# Side-chain changes in an antibody Fv designed against a bacterial four-helix bundle protein

Target, a bacterial four-helix bundle protein: MKCREIKLFFYQIILRKLPKEENFVLGTQIRRAAISITSNIAEGYGRYHYQEGIQFYRISRASLYELKDHLLSCMDFNYITAEEFNKGMILIETGKQLLNGYINFIGKKIK

Starting Fv: VH: QITLKESGPTLVKPTQTLTLTCTFSGFTNEFVVVVDSWIRQPPGKALEWLALIMTFGHKENNPSLKSRLTVTKDTSKNQVVLTMTNMDPVDTATYYCAREEVDEKNTYWGQGTLVTVSS VL: DIQMTQSPSSLSTSVGDRVTITCRASQGIDDDLAWYQQKPGKAPKLLIYEATSLQSGVASRFSGSGSGTDFTFTISSLQPEDVATYFCQQDYTFRDTFGQGTKLEIK

The site was a largely helical surface combining aromatic and aliphatic side chains with several lysines. In the starting design, heavy-chain Met54 and Phe56 of CDR-H2 lay against target Tyr102 and its hydrophobic neighbours, while CDR-H1 reached target Lys2, Thr94 and the stretch from Leu98 to Phe105. Light-chain Phe94 met target Tyr50, Phe105, Ile106 and Lys109, and light-chain Asp32 formed salt bridges with target Lys108 and Lys111.

Residues are numbered sequentially along each chain, not by an antibody scheme. All structures and binding outcomes here were computational predictions, and none was measured experimentally.

## 1. Heavy-chain Phe31Trp/Val32Gln

The CDR-H1 variant Phe31Trp/Val32Gln was predicted to bind better than the starting design and became the incumbent, the best design so far. Heavy-chain Phe31 had rested only on target Thr94, whereas the larger indole also reached Lys2, Ile6, Leu91 and Gly95, spanning separate helical segments. Heavy-chain residue 32 merely grazed target Leu98 before and after. The contacts pointed to the tryptophan, although this variant alone could not separate the changes.

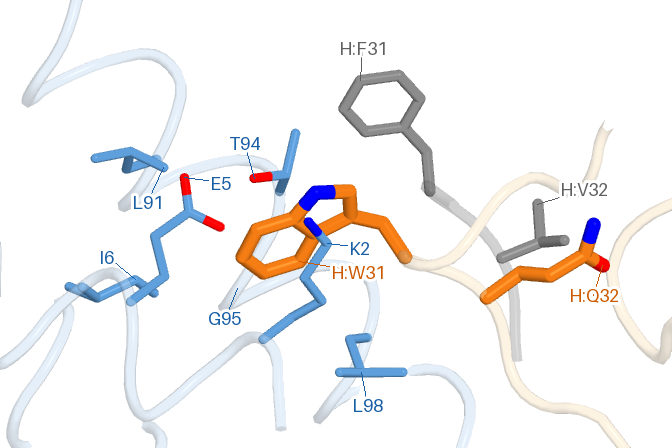
Heavy-chain Phe31Trp/Val32Gln near target Lys2, Ile6, Thr94 and Leu98, with old side chains in gray, new ones in orange and target residues in blue. These views use one predicted model apiece and draw its polar contacts as dashes; the description keeps to bonds found in a majority of the models.

## 2. Heavy-chain Val33Ile

Val33Ile greatly reduced predicted binding and was discarded. Heavy-chain Val33 had sat against target Gly101 and Tyr102, but the isoleucine variant could not be placed reliably on the target. A helical glycine lets a partner approach the backbone closely, so there may have been no room for even one more carbon.

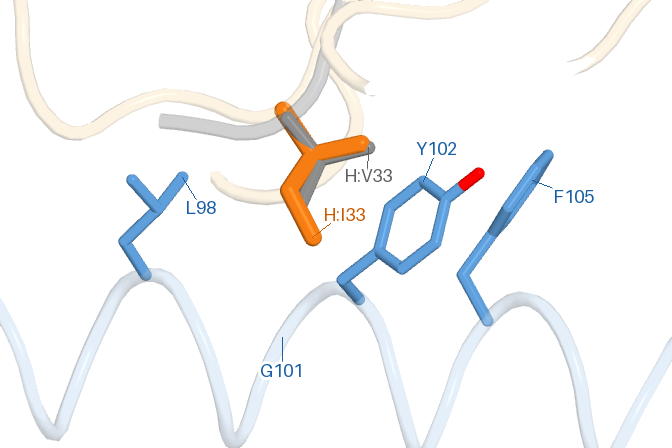
Heavy-chain Val33Ile, laid onto the earlier design's pose, with target Leu98, Gly101, Tyr102 and Phe105.

## 3. Light-chain Thr93Asn

With Thr93Asn in CDR-L3, predicted binding was essentially unchanged, and the incumbent stayed. Both residues made a backbone hydrogen bond to target Lys109, which probably explained the indifference to the side chain. Elsewhere, light-chain Asp30 gained a salt bridge to target Lys111, and light-chain Phe94 lost contact with target Phe105.

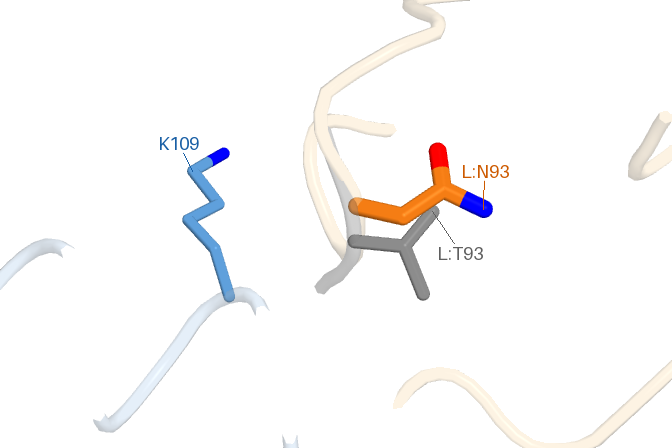
Light-chain Thr93Asn beside target Lys109.

## 4. Light-chain Phe94Met

The Phe94Met variant was predicted to bind far worse and was not kept. The light-chain phenyl ring had nestled among target Tyr50, Phe105, Ile106 and Lys109, and with methionine the modelled arrangement of the complex became uncertain. Methionine is hydrophobic but flexible, which suggested that this patch needed the flat, rigid face of a ring.

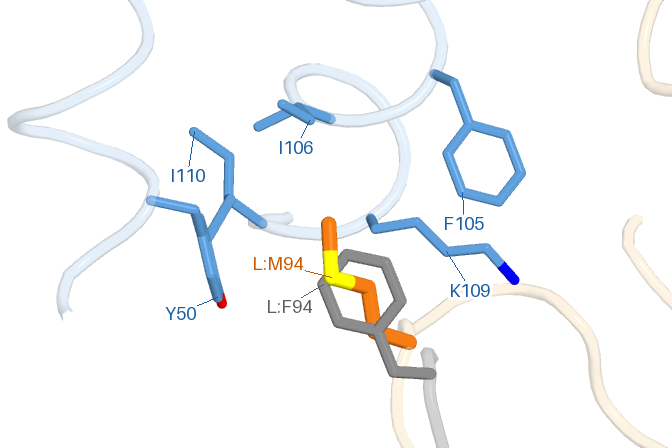
Light-chain Phe94Met with target Tyr50, Phe105, Ile106, Lys109 and Ile110.

## 5. Heavy-chain Trp31Phe

The reversion Trp31Phe reduced predicted binding, so tryptophan was retained. The smaller ring kept target Thr94 but gave up Lys2, Ile6, Leu91 and Gly95, while CDR-H2 traded some packing for hydrogen bonds. Because heavy-chain Gln32 remained in place, this comparison isolated position 31 and supported the indole as a source of the gain in variant 1.

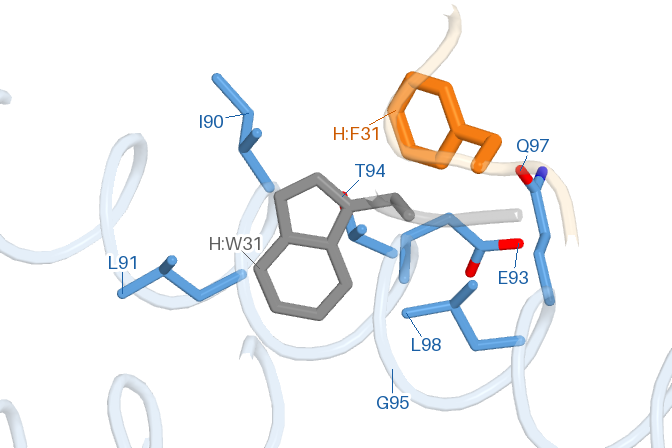
Heavy-chain Trp31Phe near target Leu91, Thr94, Gly95 and Leu98.

## 6. Heavy-chain Met54Leu

Met54Leu made no appreciable difference to predicted binding and was not adopted. Leucine preserved methionine's contacts with target Tyr102 and Phe105 but not those with Tyr50 and Ile106. Heavy-chain Val33 and Thr55 newly met target Phe105 and Tyr102, respectively, and may have compensated for the shorter side chain.

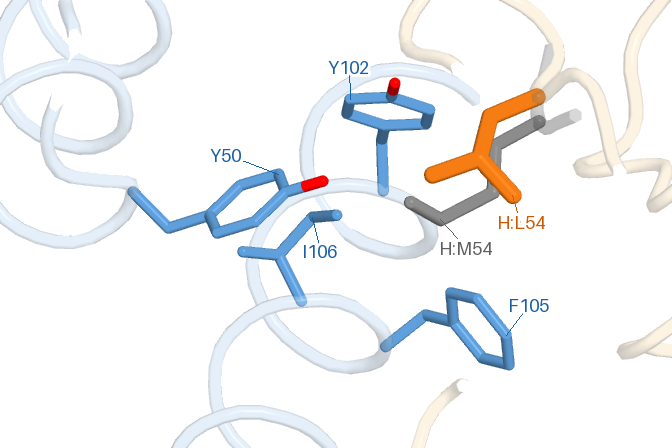
Heavy-chain Met54Leu among target Tyr50, Tyr102, Phe105 and Ile106.

## 7. Light-chain Phe94Gln

Predicted binding fell sharply with Phe94Gln, and the incumbent stood. As with methionine, removing the ring from target Tyr50, Phe105, Ile106 and Lys109 left no dependable model of the complex. A polar and a nonpolar flexible side chain had now fared alike, so the missing aromatic shape was a likelier cause than polarity alone.

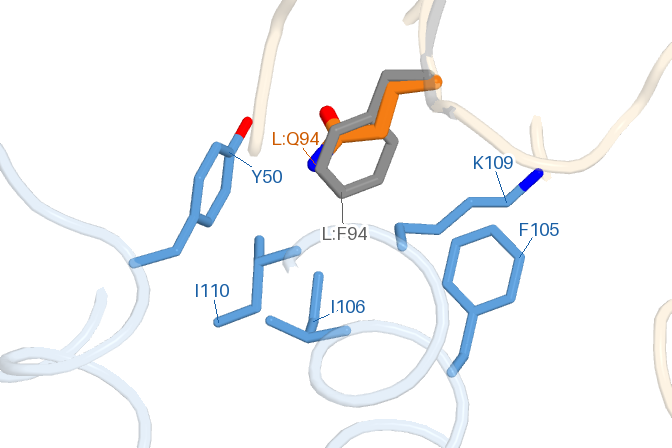
Light-chain Phe94Gln, superimposed on the earlier design's pose, with target Tyr50, Phe105, Ile106 and Lys109.

## 8. Heavy-chain Trp31Leu

The Trp31Leu variant was predicted to bind worse and was set aside. Like phenylalanine, leucine lay only against target Thr94, leaving Lys2, Ile6, Leu91 and Gly95. CDR-H2 also lost some packing against target Tyr50 and Tyr57. Hydrophobic character apparently could not substitute for the reach of the indole.

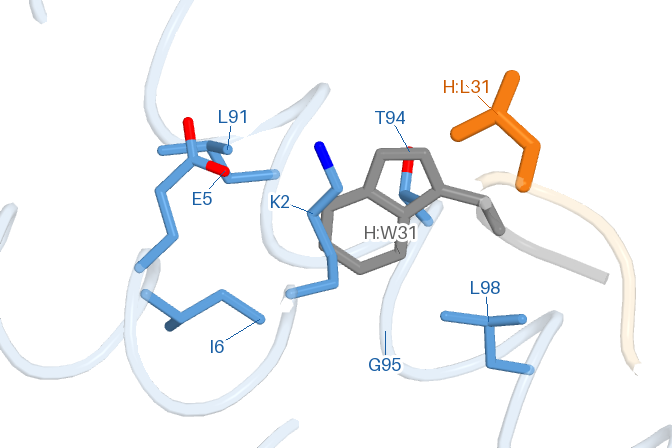
Heavy-chain Trp31Leu with target Lys2, Ile6, Leu91, Thr94 and Gly95.

## 9. Heavy-chain Glu101Ile

Glu101Ile in CDR-H3 improved predicted binding, and this variant became the incumbent. Neither glutamate nor isoleucine touched the target consistently, so the contacts did not explain the gain. Removing a charge or adding a β-branched residue might have altered the loop's preferred shape, but that remained conjecture.

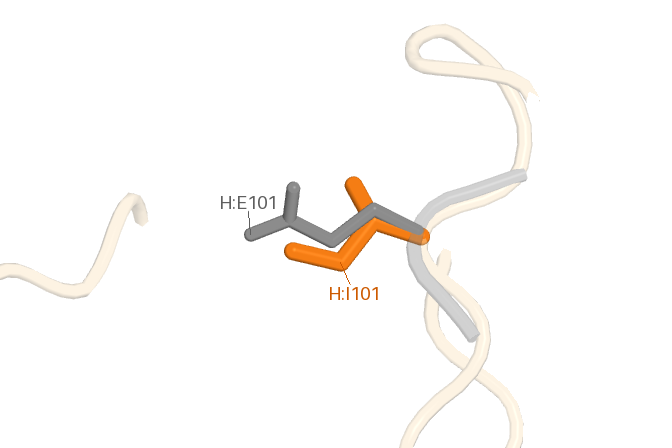
Heavy-chain Glu101Ile, with no target residue near enough to be drawn.

## 10. Heavy-chain Trp31Leu

Repeated in the incumbent carrying heavy-chain Ile101, Trp31Leu greatly reduced predicted binding and was rejected. Tryptophan had covered target Lys2, Ile6, Thr94 and Gly95 in this background, and leucine again kept only Thr94. The CDR-H3 change had evidently not relieved the dependence on a large ring in CDR-H1.

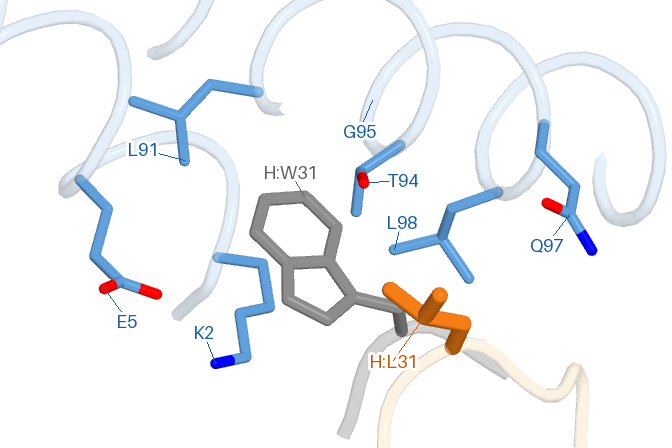
Heavy-chain Trp31Leu beside target Lys2, Glu5, Thr94 and Gly95.

## 11. Heavy-chain Phe56Asp

The Fv carrying Phe56Asp was predicted to bind far worse and was dropped. Heavy-chain Phe56 had occupied a hydrophobic pocket formed by target Met1, Ile41, Tyr57, Leu98, Leu99 and Tyr102, and the aspartate variant had no well-defined position on the target. A short carboxylate would probably leave this pocket unfilled while shedding water with no opposite charge to compensate.

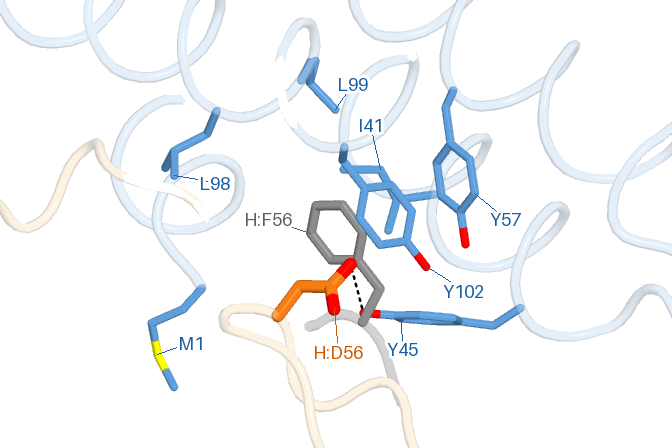
Heavy-chain Phe56Asp with target Ile41, Tyr57, Leu98, Leu99 and Tyr102.

## 12. Heavy-chain His58Asp

The Fv carrying His58Asp was predicted to bind better and replaced the incumbent. Histidine had leaned on target Tyr45 and Tyr50 and hydrogen-bonded to Tyr102. Aspartate kept these interactions, added a hydrogen bond to target Tyr57 and also packed against Tyr102. New backbone hydrogen bonds joined heavy-chain Phe56 to target Tyr102 and heavy-chain Lys59 to target Tyr50, although heavy-chain Met54 lost its contact with that last tyrosine.

Tyrosine hydroxyls are good donors to a carboxylate, and the compact side chain may also have let the loop settle closer. Aspartate thus had opposite effects at heavy-chain positions 56 and 58, plausibly because one faced mostly hydrocarbon and the other hydroxyl groups.

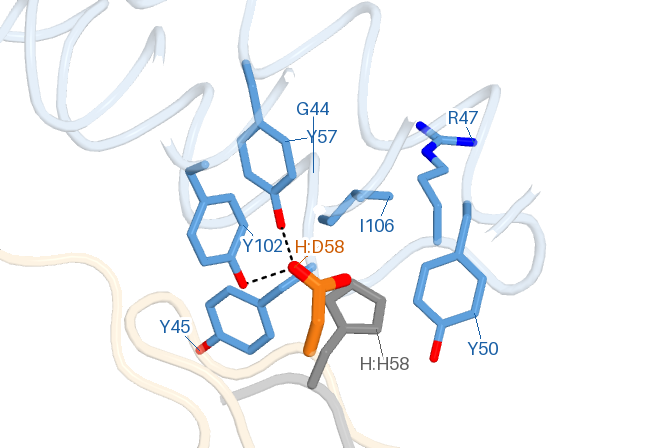
Heavy-chain His58Asp among target Tyr45, Tyr50, Tyr57 and Tyr102.

## 13. Heavy-chain Met54Tyr/Glu60Val

Together, Met54Tyr/Glu60Val reduced predicted binding by a wide margin, and neither change was carried forward. Heavy-chain Tyr54 still met target Tyr102 and Phe105 but lost Ile106, while heavy-chain Val60 only brushed target Tyr50, to which glutamate had hydrogen-bonded. Farther away, heavy-chain Trp31 parted from target Lys2, Cys3 and Ile6, and heavy-chain Glu30 approached the like-charged target Glu5. The bulkier ring, the missing hydrogen bond or both may have shifted the Fv, but their effects could not be separated.

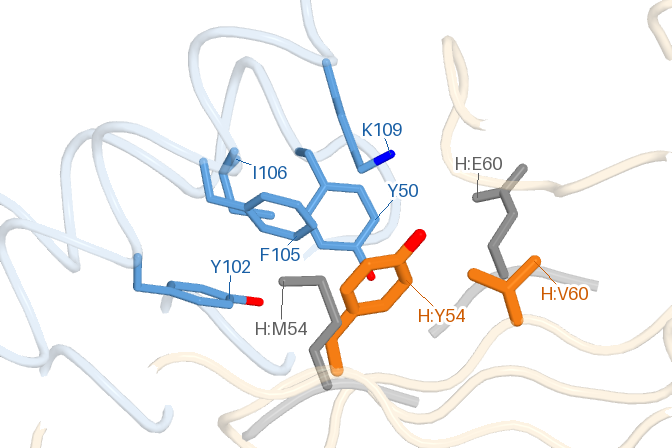
Heavy-chain Met54Tyr/Glu60Val with target Tyr50, Tyr102, Phe105 and Ile106.

## 14. Heavy-chain Trp31Leu

In the background containing heavy-chain Asp58, Trp31Leu once more reduced predicted binding, and tryptophan stayed. The indole had here touched target Lys2, Cys3, Glu5 and Ile6 on one helix and Leu91, Thr94 and Gly95 on another. Leucine reached only target Thr94, and the added hydrogen bonds in CDR-H2 apparently did not make the bridge between helices dispensable.

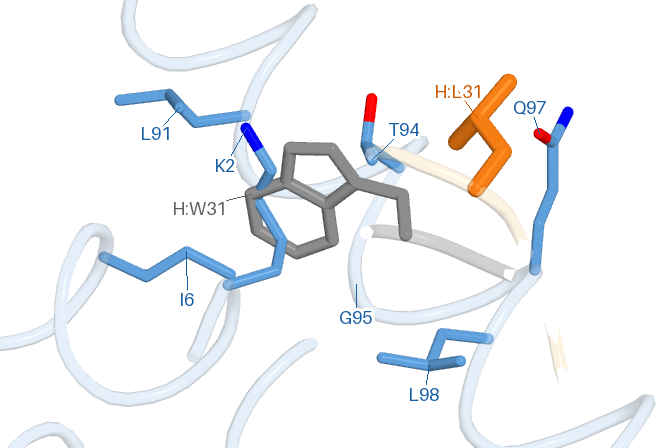
Heavy-chain Trp31Leu near target Lys2, Ile6, Leu91 and Thr94.

## 15. Light-chain Asp96Tyr

The Asp96Tyr variant was predicted to bind about as well as the incumbent, which was retained. Aspartate had made no lasting contact with the target, and tyrosine only skimmed target Phe105 and Lys109, while heavy-chain Trp31 lost contact with target Leu91. The new ring probably lay too far out to bury much surface.

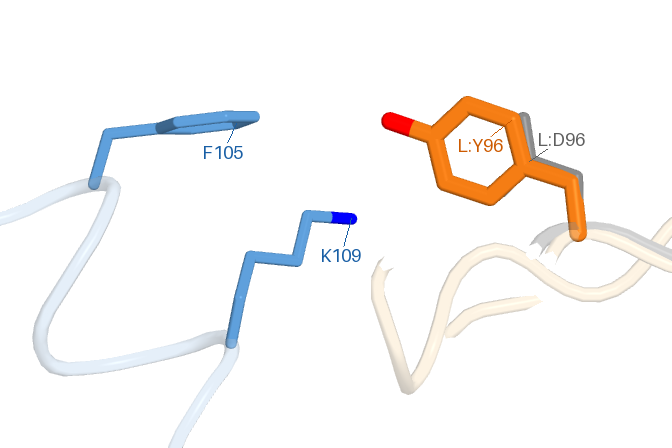
Light-chain Asp96Tyr beside target Phe105 and Lys109.

## 16. Heavy-chain Gly57Leu

Gly57Leu left predicted binding about the same and was not taken up. Glycine had been in marginal contact with target Tyr45 and Tyr102, whereas leucine settled against Tyr45. The position had room for a side chain, but the extra packing brought no clear benefit, perhaps because it was offset by the loss of glycine's backbone freedom.

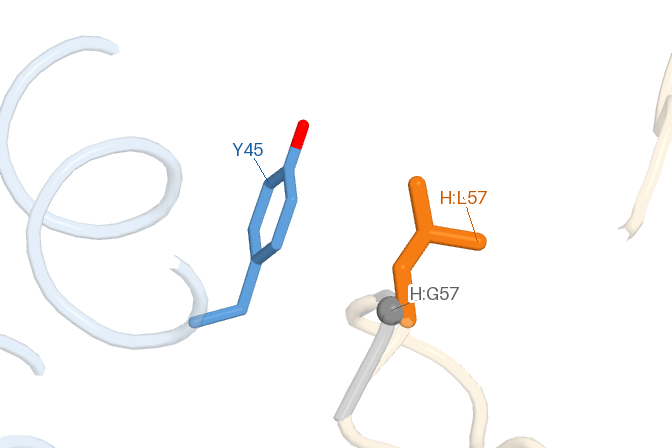
Heavy-chain Gly57Leu next to target Tyr45.

## 17. Heavy-chain Glu100Asp

Predicted binding was effectively unchanged by Glu100Asp, and the incumbent remained. Shortening this CDR-H3 side chain preserved its charge and removed a glancing contact with target Phe105, which presumably had contributed little. Heavy-chain Trp31 also lost contact with target Cys3, without evident cost.

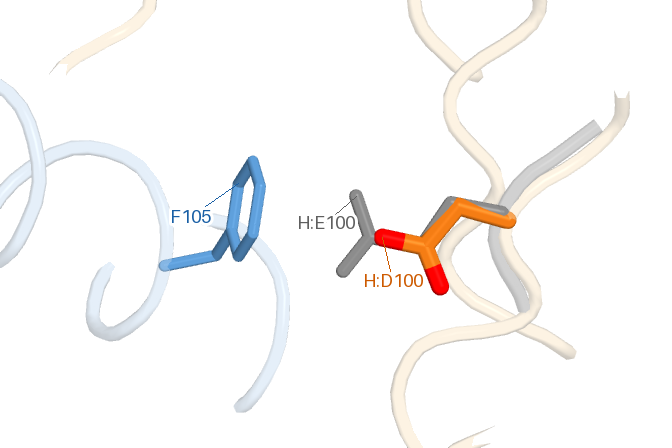
Heavy-chain Glu100Asp near target Phe105.

## The final design

The best design overall was variant 12: VH: QITLKESGPTLVKPTQTLTLTCTFSGFTNEWQVVVDSWIRQPPGKALEWLALIMTFGDKENNPSLKSRLTVTKDTSKNQVVLTMTNMDPVDTATYYCAREIVDEKNTYWGQGTLVTVSS VL: DIQMTQSPSSLSTSVGDRVTITCRASQGIDDDLAWYQQKPGKAPKLLIYEATSLQSGVASRFSGSGSGTDFTFTISSLQPEDVATYFCQQDYTFRDTFGQGTKLEIK

It carried heavy-chain Phe31Trp/Val32Gln/His58Asp/Glu101Ile with the original light chain. It was predicted to bind far better than the starting Fv, and its interface was modelled with confidence.

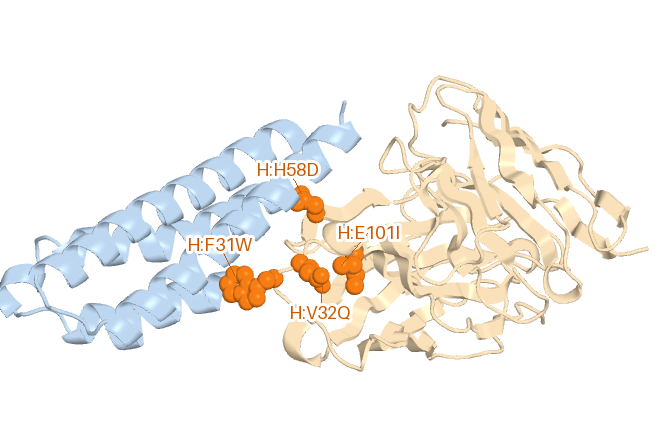
The whole final complex, with the target in pale blue, the binder in pale orange and the side chains that differ from the start as orange spheres.

## What this target wants from a binder

The predictions favoured an interface built on aromatic anchors. Heavy-chain position 31 did best with tryptophan, which spanned the target's N-terminal helix and the region around Thr94 as phenylalanine and leucine did not. Heavy-chain Phe56 filled the hydrophobic pocket around target Ile41, Leu98, Leu99 and Tyr102, and light-chain Phe94 presented a ring to target Tyr50, Ile106 and Lys109. Between these anchors, modest nonpolar side chains were favoured: valine at heavy-chain position 33, over target Gly101, and methionine or leucine at heavy-chain position 54.

The target's tyrosines appeared to suit hydrogen-bond acceptors, with heavy-chain Asp58 engaging target Tyr57 and Tyr102. Heavy-chain Glu60 similarly engaged target Tyr50, although it was never changed alone. Isoleucine was preferred to glutamate at heavy-chain position 101 for reasons the contacts did not reveal. The changes tried at light-chain positions 93 and 96 and heavy-chain positions 57 and 100 were tolerated without benefit.

The predictions argued against shrinking heavy-chain Trp31, putting a carboxylate in the pocket of heavy-chain Phe56, replacing light-chain Phe94 with a flexible side chain, enlarging heavy-chain Val33, or combining heavy-chain Tyr54 with Val60. Overall, they favoured closely fitted rings on the target's hydrophobic patches and carboxylates where its tyrosine hydroxyls could reach them.